Q: The target is AcpK, a polyketide biosynthesis acyl carrier protein from Actinomycetes: MNEAEIFALIRAQLIEIVPEAADVEITLDHSMRDLGANSIDRMDVVITVQDELGIKVPNAELTRANDLRSLVELFSAHASAHA

The starting design is an antibody Fv: VH: QVQLVQSGAEVKKPGASVKVSCKASGYTFTKYTINWVRQATGQGLEWMGWISPLIGVTGYAQKFQGRVTMTRNTSISTAYMELSSLRSEDTAVYYCARDGKRGLSDNLPYWGQGTTVTVSS VL: QSVLTQPPSVSAAPGQKVTISCSGSSSNIGLGAVSWYQQLPGTAPKLLIYDNNKRPSGIPDRFSGSKSGTSATLGITGLQTGDEADYYCGTDEYSPTDDVVFGGGTKLTVL

Predicted structure:
Amino acid sequence: MNEAEIFALIRAQLIEIVPEAADVEITLDHSMRDLGANSIDRMDVVITVQDELGIKVPNAELTRANDLRSLVELFSAHASAHA
Amino acid sequence: QVQLVQSGAEVKKPGASVKVSCKASGYTFTKYTINWVRQATGQGLEWMGWISPLIGVTGYAQKFQGRVTMTRNTSISTAYMELSSLRSEDTAVYYCARDGKRGLSDNLPYWGQGTTVTVSS
Amino acid sequence: QSVLTQPPSVSAAPGQKVTISCSGSSSNIGLGAVSWYQQLPGTAPKLLIYDNNKRPSGIPDRFSGSKSGTSATLGITGLQTGDEADYYCGTDEYSPTDDVVFGGGTKLTVL
């Protein structure tokens, strides 16, 4: 799954959990918090994406991702390592 | 220069409401959340909730659910916290604070100067 | 209600070292990143440590943080009288009801 597909997955999960996020154009410069995700919501998104990709990302790396760009890059790097 | 400037002190009677404002400057207002934290005299910090200025979604601490409303006006980069049905135990300093934009975790690098709300009968 | 436990007070002489503990659970410190806040008398809290052990610009390296399991520690070396303040730990609470939690605070007295 390439970065564009990973971004689409994250976007879909965010809108599923926070429907109001569909009211704006979601970009890689947004964060999950900008888009209204609380702590449980953010955990749910990252767990779902890890499950879809068949990967496990260390929690310390996840807490350091600032925006969707860094999150997509993080997931992409780990998915490539499992290939 | 990130700055959060809050409205002035308020004196209220029990049962009234108070609305505190927090005007942000020095950054793009819609790119960060605003948290509200209060502190009674001689007590610790108590998180009340947050708002996403981009889409207006809020999350409230269970203790304040039903009494607190957080809003914003993006055209003037201002967040608001309104607390209703005030009691004497709501006497506190109320802070707004901007988050640090971390993925799974929050931190609060910027704080307003605080707004003293006194509830007395 | 603080789910994060801190000692109510600590004290030490100028030039000494002190540590302040913060105990939580697997649903907060165990999952989230820990921040520390300094509150000088009559002022707003100030971010001192974030992401467990990182210092914002302008915070001297005599302030340090660490995290192990469900506990965190703030270390302060070379104590100065200006360090006399209240110190709070904070982190995310991964629960349906509350998002952010703070410790009860620790008053540091420099004797």
């Amino acid at each position: 799954m390439n970065e564009a597909e990973i971004f689409a997955l994250i976007r879909a999960q965010l809108i599923e959990i926070v429907p109001e996020a569909a009211d704006v154009e979601i970009t890689l410069d947004h964060s999950m918090r900008d888009l209204g995700a609380n702590s449980i919501d953010r955990m749910d998104v990252v767990i779902t994406v890890q499950d879809e990709l068949g990967i496990k990302v260390p929690n310390a790396e996840l807490t350091r991702a600032n925006d969707l760009r860094s999150l997509v890059e993080l997931f992409s790097a780990h998915a490539s390592a499992h290939a | 220069q990130v700055q959060l400037v809050q409205s002035g002190a308020e004196v209220k009677k029990p049962g009234a409401s108070v609305k505190v404002s927090c005007k942000a400057s020095g950054y793009t207002f819609t790119k960060y959340t605003i948290n509200w934290v209060r502190q009674a005299t001689g007590q610790g910090l108590e998180w009340m909730g947050w708002i996403s200025p981009l889409i207006g979604v809020t999350g409230y601490a269970q203790k304040f659910q039903g009494r607190v409303t957080m809003t914003r006006n993006t055209s003037i980069s201002t967040a608001y916290m309104e607390l209703s049905s005030l009691r004497s135990e709501d006497t506190a300093v109320y802070y707004c604070a901007r988050d640090g934009k971390r993925g799974l975790s929050d931190n609060l690098p910027y704080w307003g100067q605080g707004t003293t709300v006194t509830v007395s009968s | 209600q603080s789910v994060l436990t801190q000692p109510p007070s600590v004290s030490a002489a100028p030039g000494q070292k002190v540590t302040i503990s913060c105990s939580g659970s697997s649903s907060n410190i165990g999952l989230g990143a820990v921040s520390w806040y300094q509150q000088l008398p009559g002022t707003a809290p100030k971010l001192l440590i974030y992401d467990n052990n990182k210092r914002p610009s302008g915070i001297p390296d005599r302030f340090s943080g660490s995290k192990s399991g469900t506990s965190a520690t703030l270390g302060i070396t070379g104590l100065q009288t200006g360090d006399e303040a209240d110190y709070y730990c904070g982190t995310d609470e991964y629960s349906p009801t509350d998002d952010v939690v703070f410790g009860g605070g620790t008053k540091l007295t420099v004797l």

How does it sit on the target?

A: Nothing here is measured in a lab: the structures are predictions, and each effect is judged from the computed interface. Numbering is sequential along each chain; binder residues carry VH or VL, and unlabelled residues are the target's.

CDR-H2 lies against V24 and the stretch from D34 to N38. In CDR-H3, VH D99 and VH D106 form salt bridges with R33, while VH L104 nestles among R42, M43, V46, L62 and T63. CDR-L3 meets N38, S39, R42 and M43, and CDR-L2 faces R64.

Q: Does VH L54R with VL D99R cost us anything in binding?

A: Yes, much of the predicted binding is lost. VH L54 rests against V24, H30 and D34, and VL D99 hydrogen bonds to S39. The variant cannot be placed reliably, so a poor fit for the long, positive arginines is only an inference.

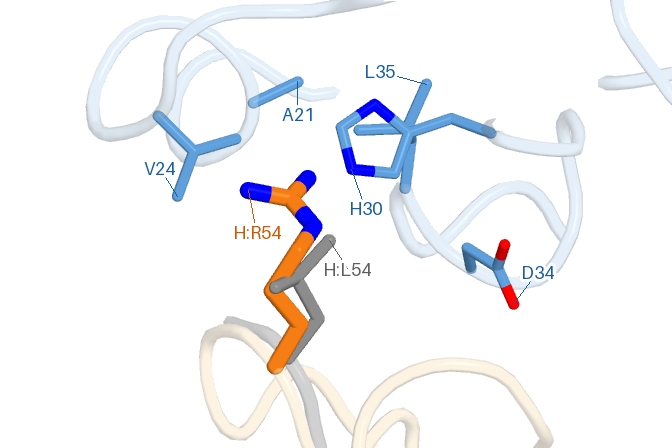
VH L54R overlaid on the earlier pose near V24, H30 and D34, with the old side chain gray, the new one orange and target residues blue. Here and below, any dashes link polar atoms that lie close in one sampled model; the description keeps to bonds found in a majority of the models.

Q: Do VH W50F, VH R102Y and VH G103F sacrifice binding strength?

A: No, predicted strength is about preserved, and the start remains the current lead. VH F103 adds packing against M32, V46 and L62, but VH F50 loses A37 and VH Y102 drops the hydrogen bond to N66. Gains and losses may cancel.

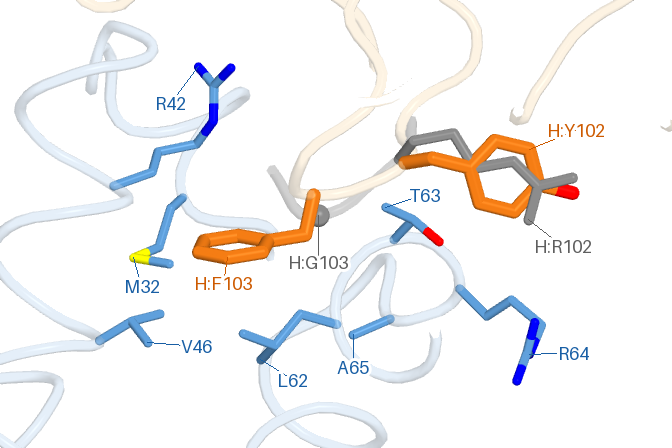
VH G103F and VH R102Y with M32, R42, V46 and L62.

Q: Does VH L104T strengthen binding?

A: Yes, it strengthens predicted binding, and this variant becomes the current lead. Of leucine's broad packing, threonine keeps only R42 and V46, while VH D106 gains a salt bridge to R42. The smaller side chain may let the loop settle more favorably.

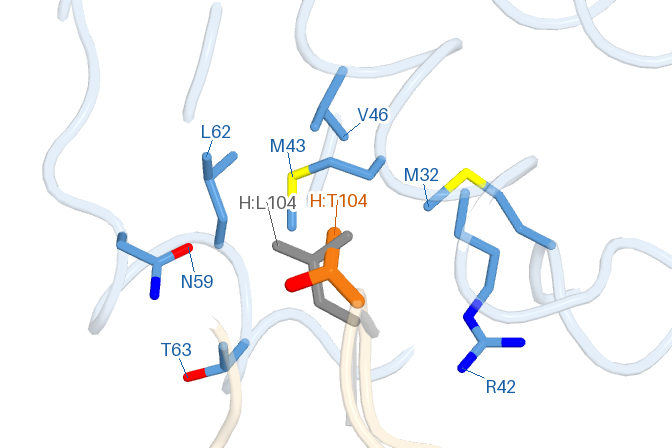
VH L104T among R42, M43, V46 and L62.

Q: Do VH S52T, VL Y94T and VL D99N cost us anything?

A: Yes, modelled binding falls sharply. In the current lead, VH S52 hydrogen bonds to the D34 backbone, VL Y94 covers S39 and M43, and VL D99 pairs with R33. No dependable pose emerges to show whether the added methyl, lost ring or lost charge matters most.

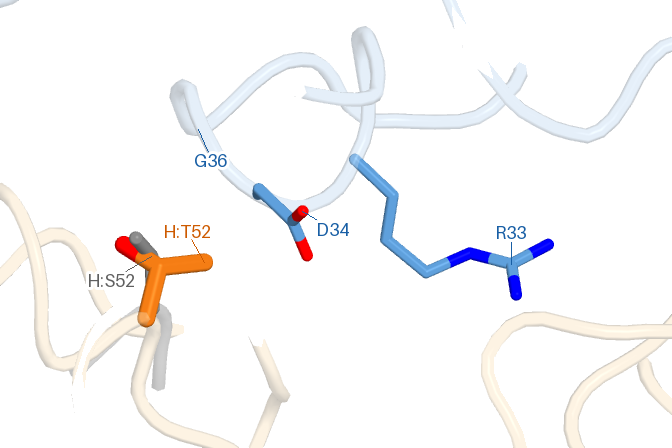
VH S52T beside R33, D34 and G36.

Q: Does VH Y32A with VH D106E sacrifice strength?

A: Yes, a great deal in the prediction. VH Y32 has a backbone hydrogen bond to D34, which alanine only grazes. VH D106 bridges R33 and R42, whereas glutamate finds no stable partner. Keeping the charge seems insufficient to keep those bridges, though either mutation could drive the loss.

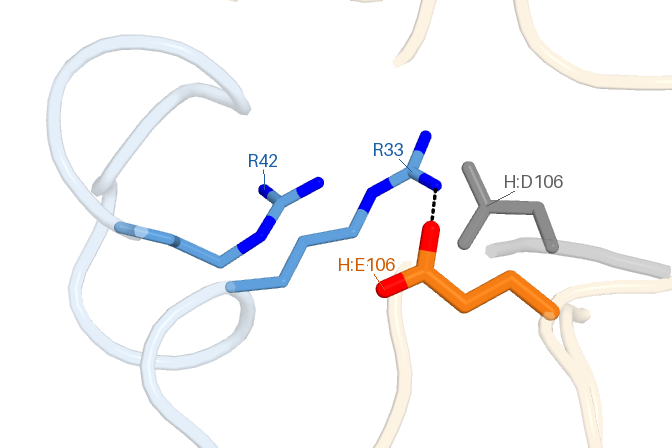
VH D106E near R33 and R42, with the old binder overlaid on the new pose.

Q: Do VH T33Q, VH S105Q and VL D99T strengthen binding?

A: No, computed binding gets far weaker. VH Q33 adds a hydrogen bond to the R33 backbone, but VH Q105 only brushes T63, where serine packs. VL T99 gives up aspartate's contacts with R33, N38 and S39, and VH D106 loses R42. Together these losses probably outweigh the new bond.

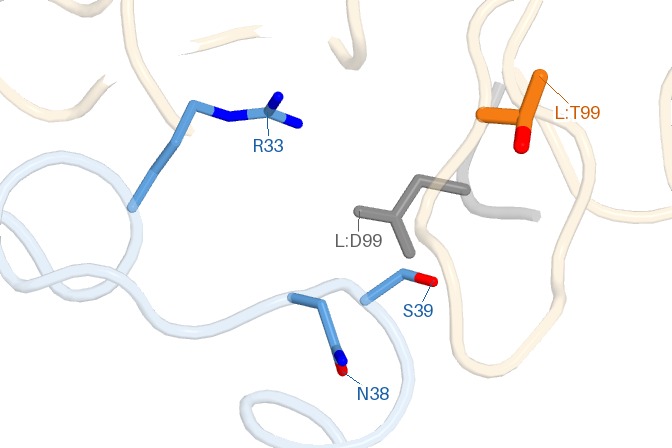
VL D99T with R33, N38 and S39.

Q: Is there a cost to VH G103I, VH T104L and VL Y94F?

A: No cost; predicted binding holds about level, so the current lead stays. VH I103 reaches M32, A65 and L71, VH L104 trades threonine's packing for M43, L62 and T63, and VL F94 still covers S39 and M43. There seems to be room for bulk at VH 103, without a net reward in these combinations.

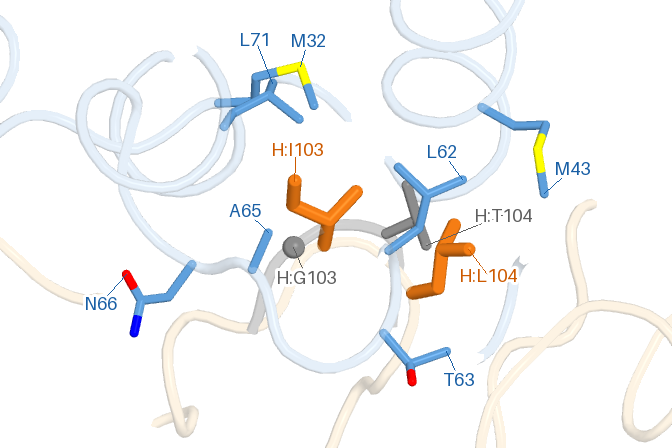
VH G103I and VH T104L among M32, M43, L62 and L71.

Q: Does VH V57A sacrifice strength?

A: Yes, predicted strength drops steeply, leaving no trustworthy pose. Valine lies against E20 and G36, and alanine is probably too short to fill that space. As the only mutation, it shows how much two methyl groups can matter.

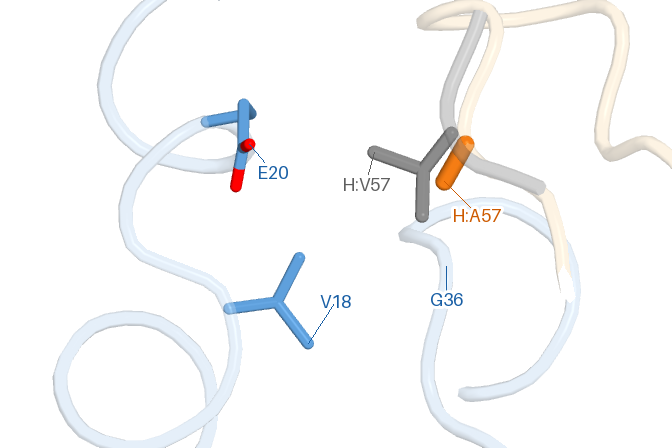
VH V57A overlaid on the earlier pose near V18, E20 and G36.

Q: Does VH S52T with VH S105G strengthen binding?

A: No, it is expected to be far weaker. VH T52 loses serine's hydrogen bond to D34, and VH G105 lets go of T63. The binder shifts, and VH W50 loses G36 and N38. Crowding from threonine or extra flexibility from glycine could be responsible.

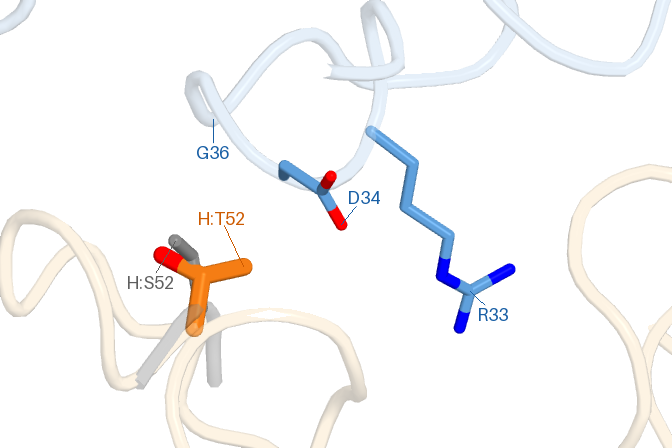
VH S52T with R33, D34 and G36.

Q: Do VH I55V, VH K101P and VH D106T cost us anything?

A: No, they gain predicted binding, and all three enter the current lead. VH V55 keeps V24 and L35 but leaves E20 in this model. VH P101 exchanges lysine's contacts with D29, S31 and D34 for a backbone hydrogen bond to N66. VH T106 hydrogen bonds to R33 in place of aspartate's salt bridges. Proline may steady the loop, but no mutation can be credited separately.

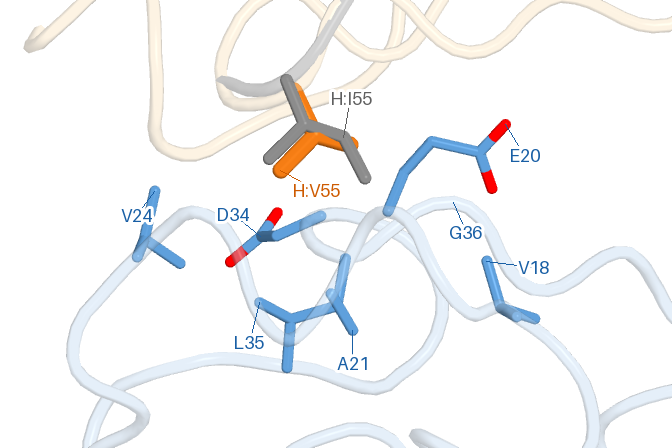
VH I55V near E20, V24 and L35.

Q: Does VH T104E with VL S95Y sacrifice strength?

A: Yes, modelled strength falls heavily, with no reliable placement. VH T104 now bonds through its backbone to R64 and N66, and VL S95 skims N38, S39 and I40. A charge near hydrophobic V46 and L62 may be costly, or the tyrosine may lack room.

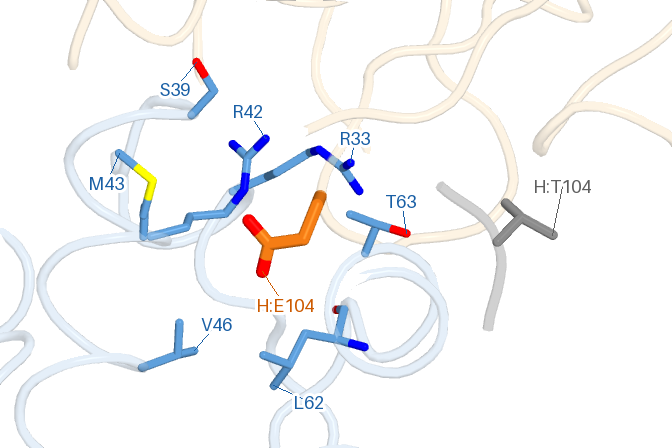
VH T104E overlaid on the earlier pose near R42, M43, V46 and L62.

Q: Does VH T104L alone strengthen binding?

A: No, predicted binding gets weaker. Leucine lies against R42, L62 and T63, but its backbone bonds go to R33 and R42 instead of R64 and N66. VL Y94 also loses a backbone bond to S39. The extra packing apparently does not repay the rearrangement.

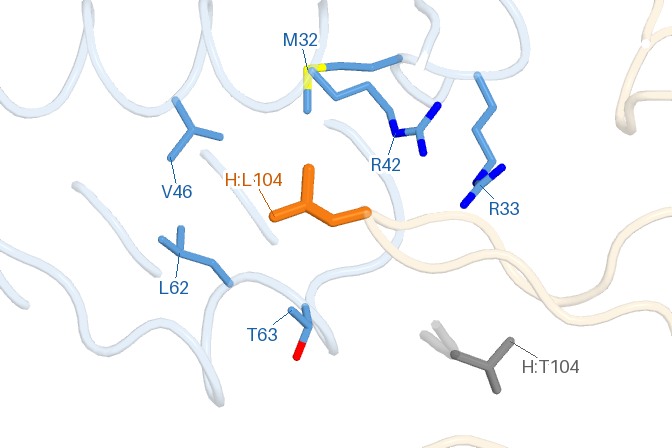
VH T104L near R33, R42, L62 and T63, with the old binder overlaid on the new pose.

Q: Does VH T104L with VL K54E cost us anything?

A: No, it gains computed binding, and both mutations join the current lead. Leucine again meets R42, L62 and T63. VL K54 holds a positive charge near R64, and glutamate turns that likely repulsion into a salt bridge. Since leucine alone does worse, the gain points to VL K54E.

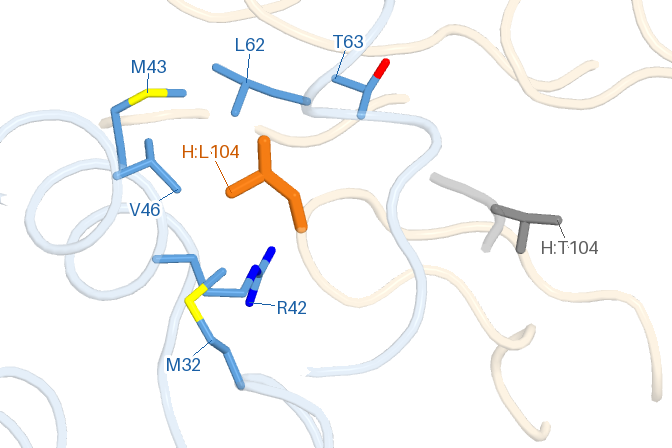
VH T104L near R42, L62 and T63, with the old binder overlaid on the new pose.

Q: Do VH P101S, VL G32S and VL A33H sacrifice strength?

A: Yes, predicted strength is sacrificed. VL H33 turns a glancing contact with T63 into packing and a hydrogen bond, while VL S32 has no lasting contact. VH S101 swaps proline's packing against N66 for a backbone bond to R33, and VH R102 moves from R64 and N66 toward D29 and D34. That rearrangement may outweigh histidine's new contacts.

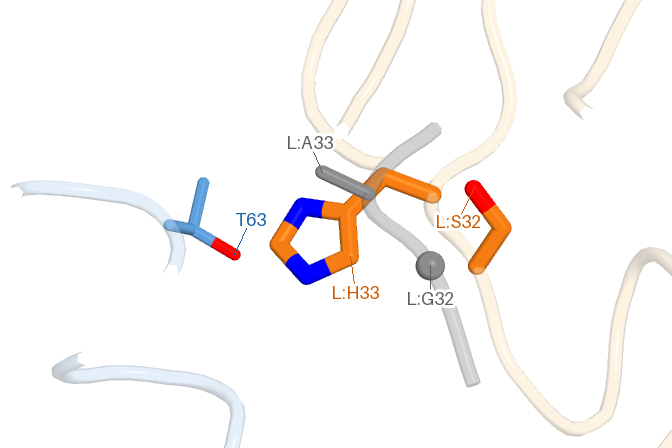
VL A33H and VL G32S beside T63.

Q: Does VH V55I with VL Y94F strengthen binding?

A: No, modelled binding gets far weaker. VH I55 touches E20, V24 and L35, just as valine does in the current lead, and VL F94 retains S39 and M43. A backbone bond to S39 passes from VL E93 to VL F94. These contacts do not explain so large a drop.

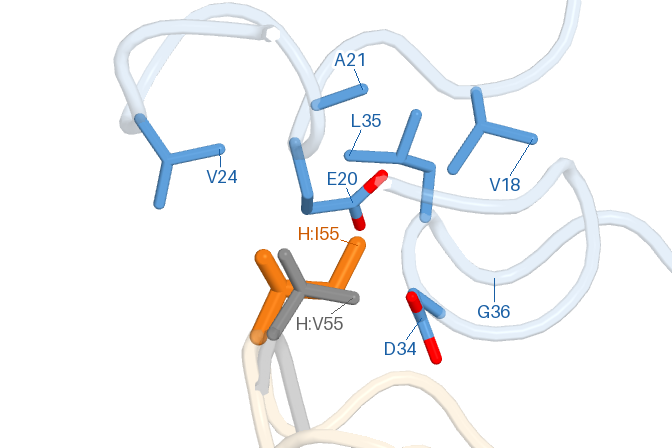
VH V55I near E20, V24 and L35.

Q: Which design comes out best overall?

A: The one with VH I55V, VH K101P, VH D106T and VL K54E, with VH 104 back at leucine. Its interface is modelled with confidence, and it is predicted to bind far better than the start: VH: QVQLVQSGAEVKKPGASVKVSCKASGYTFTKYTINWVRQATGQGLEWMGWISPLVGVTGYAQKFQGRVTMTRNTSISTAYMELSSLRSEDTAVYYCARDGPRGLSTNLPYWGQGTTVTVSS VL: QSVLTQPPSVSAAPGQKVTISCSGSSSNIGLGAVSWYQQLPGTAPKLLIYDNNERPSGIPDRFSGSKSGTSATLGITGLQTGDEADYYCGTDEYSPTDDVVFGGGTKLTVL

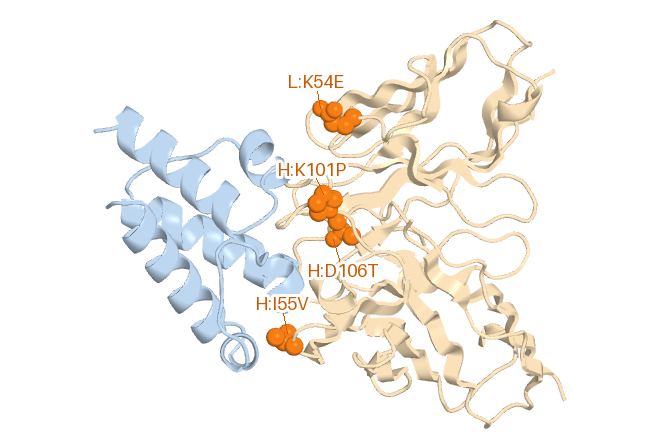
The final complex, with the target pale blue, the binder pale orange and side chains that differ from the start as orange spheres.

Q: What does this target want from a binder?

A: The predictions favor acidic partners for its arginines: VH D99 for R33, VL D92 for R42 and VL E54 for R64. They also favor a close hydrophobic fit from VH W50, VH L54, VH V55 and VH V57 over E20, V24 and D34 to N38, with small VH S52 bonding to the D34 backbone. Aromatic VL Y94 and acidic VL D99 hold the area around S39.

In CDR-H3, VH P101 and VH T106 are favored as a set with VH V55. At VH 104, threonine beats leucine in both direct comparisons, though it is untested alongside VL E54.

The clearest things to avoid are shrinking VH V57 to alanine and facing R64 with lysine. Every variant replacing VH S52 or VL D99 also fares far worse, although always alongside other mutations. Extra packing from VH 103 or VH 104 is no guarantee of better predicted binding.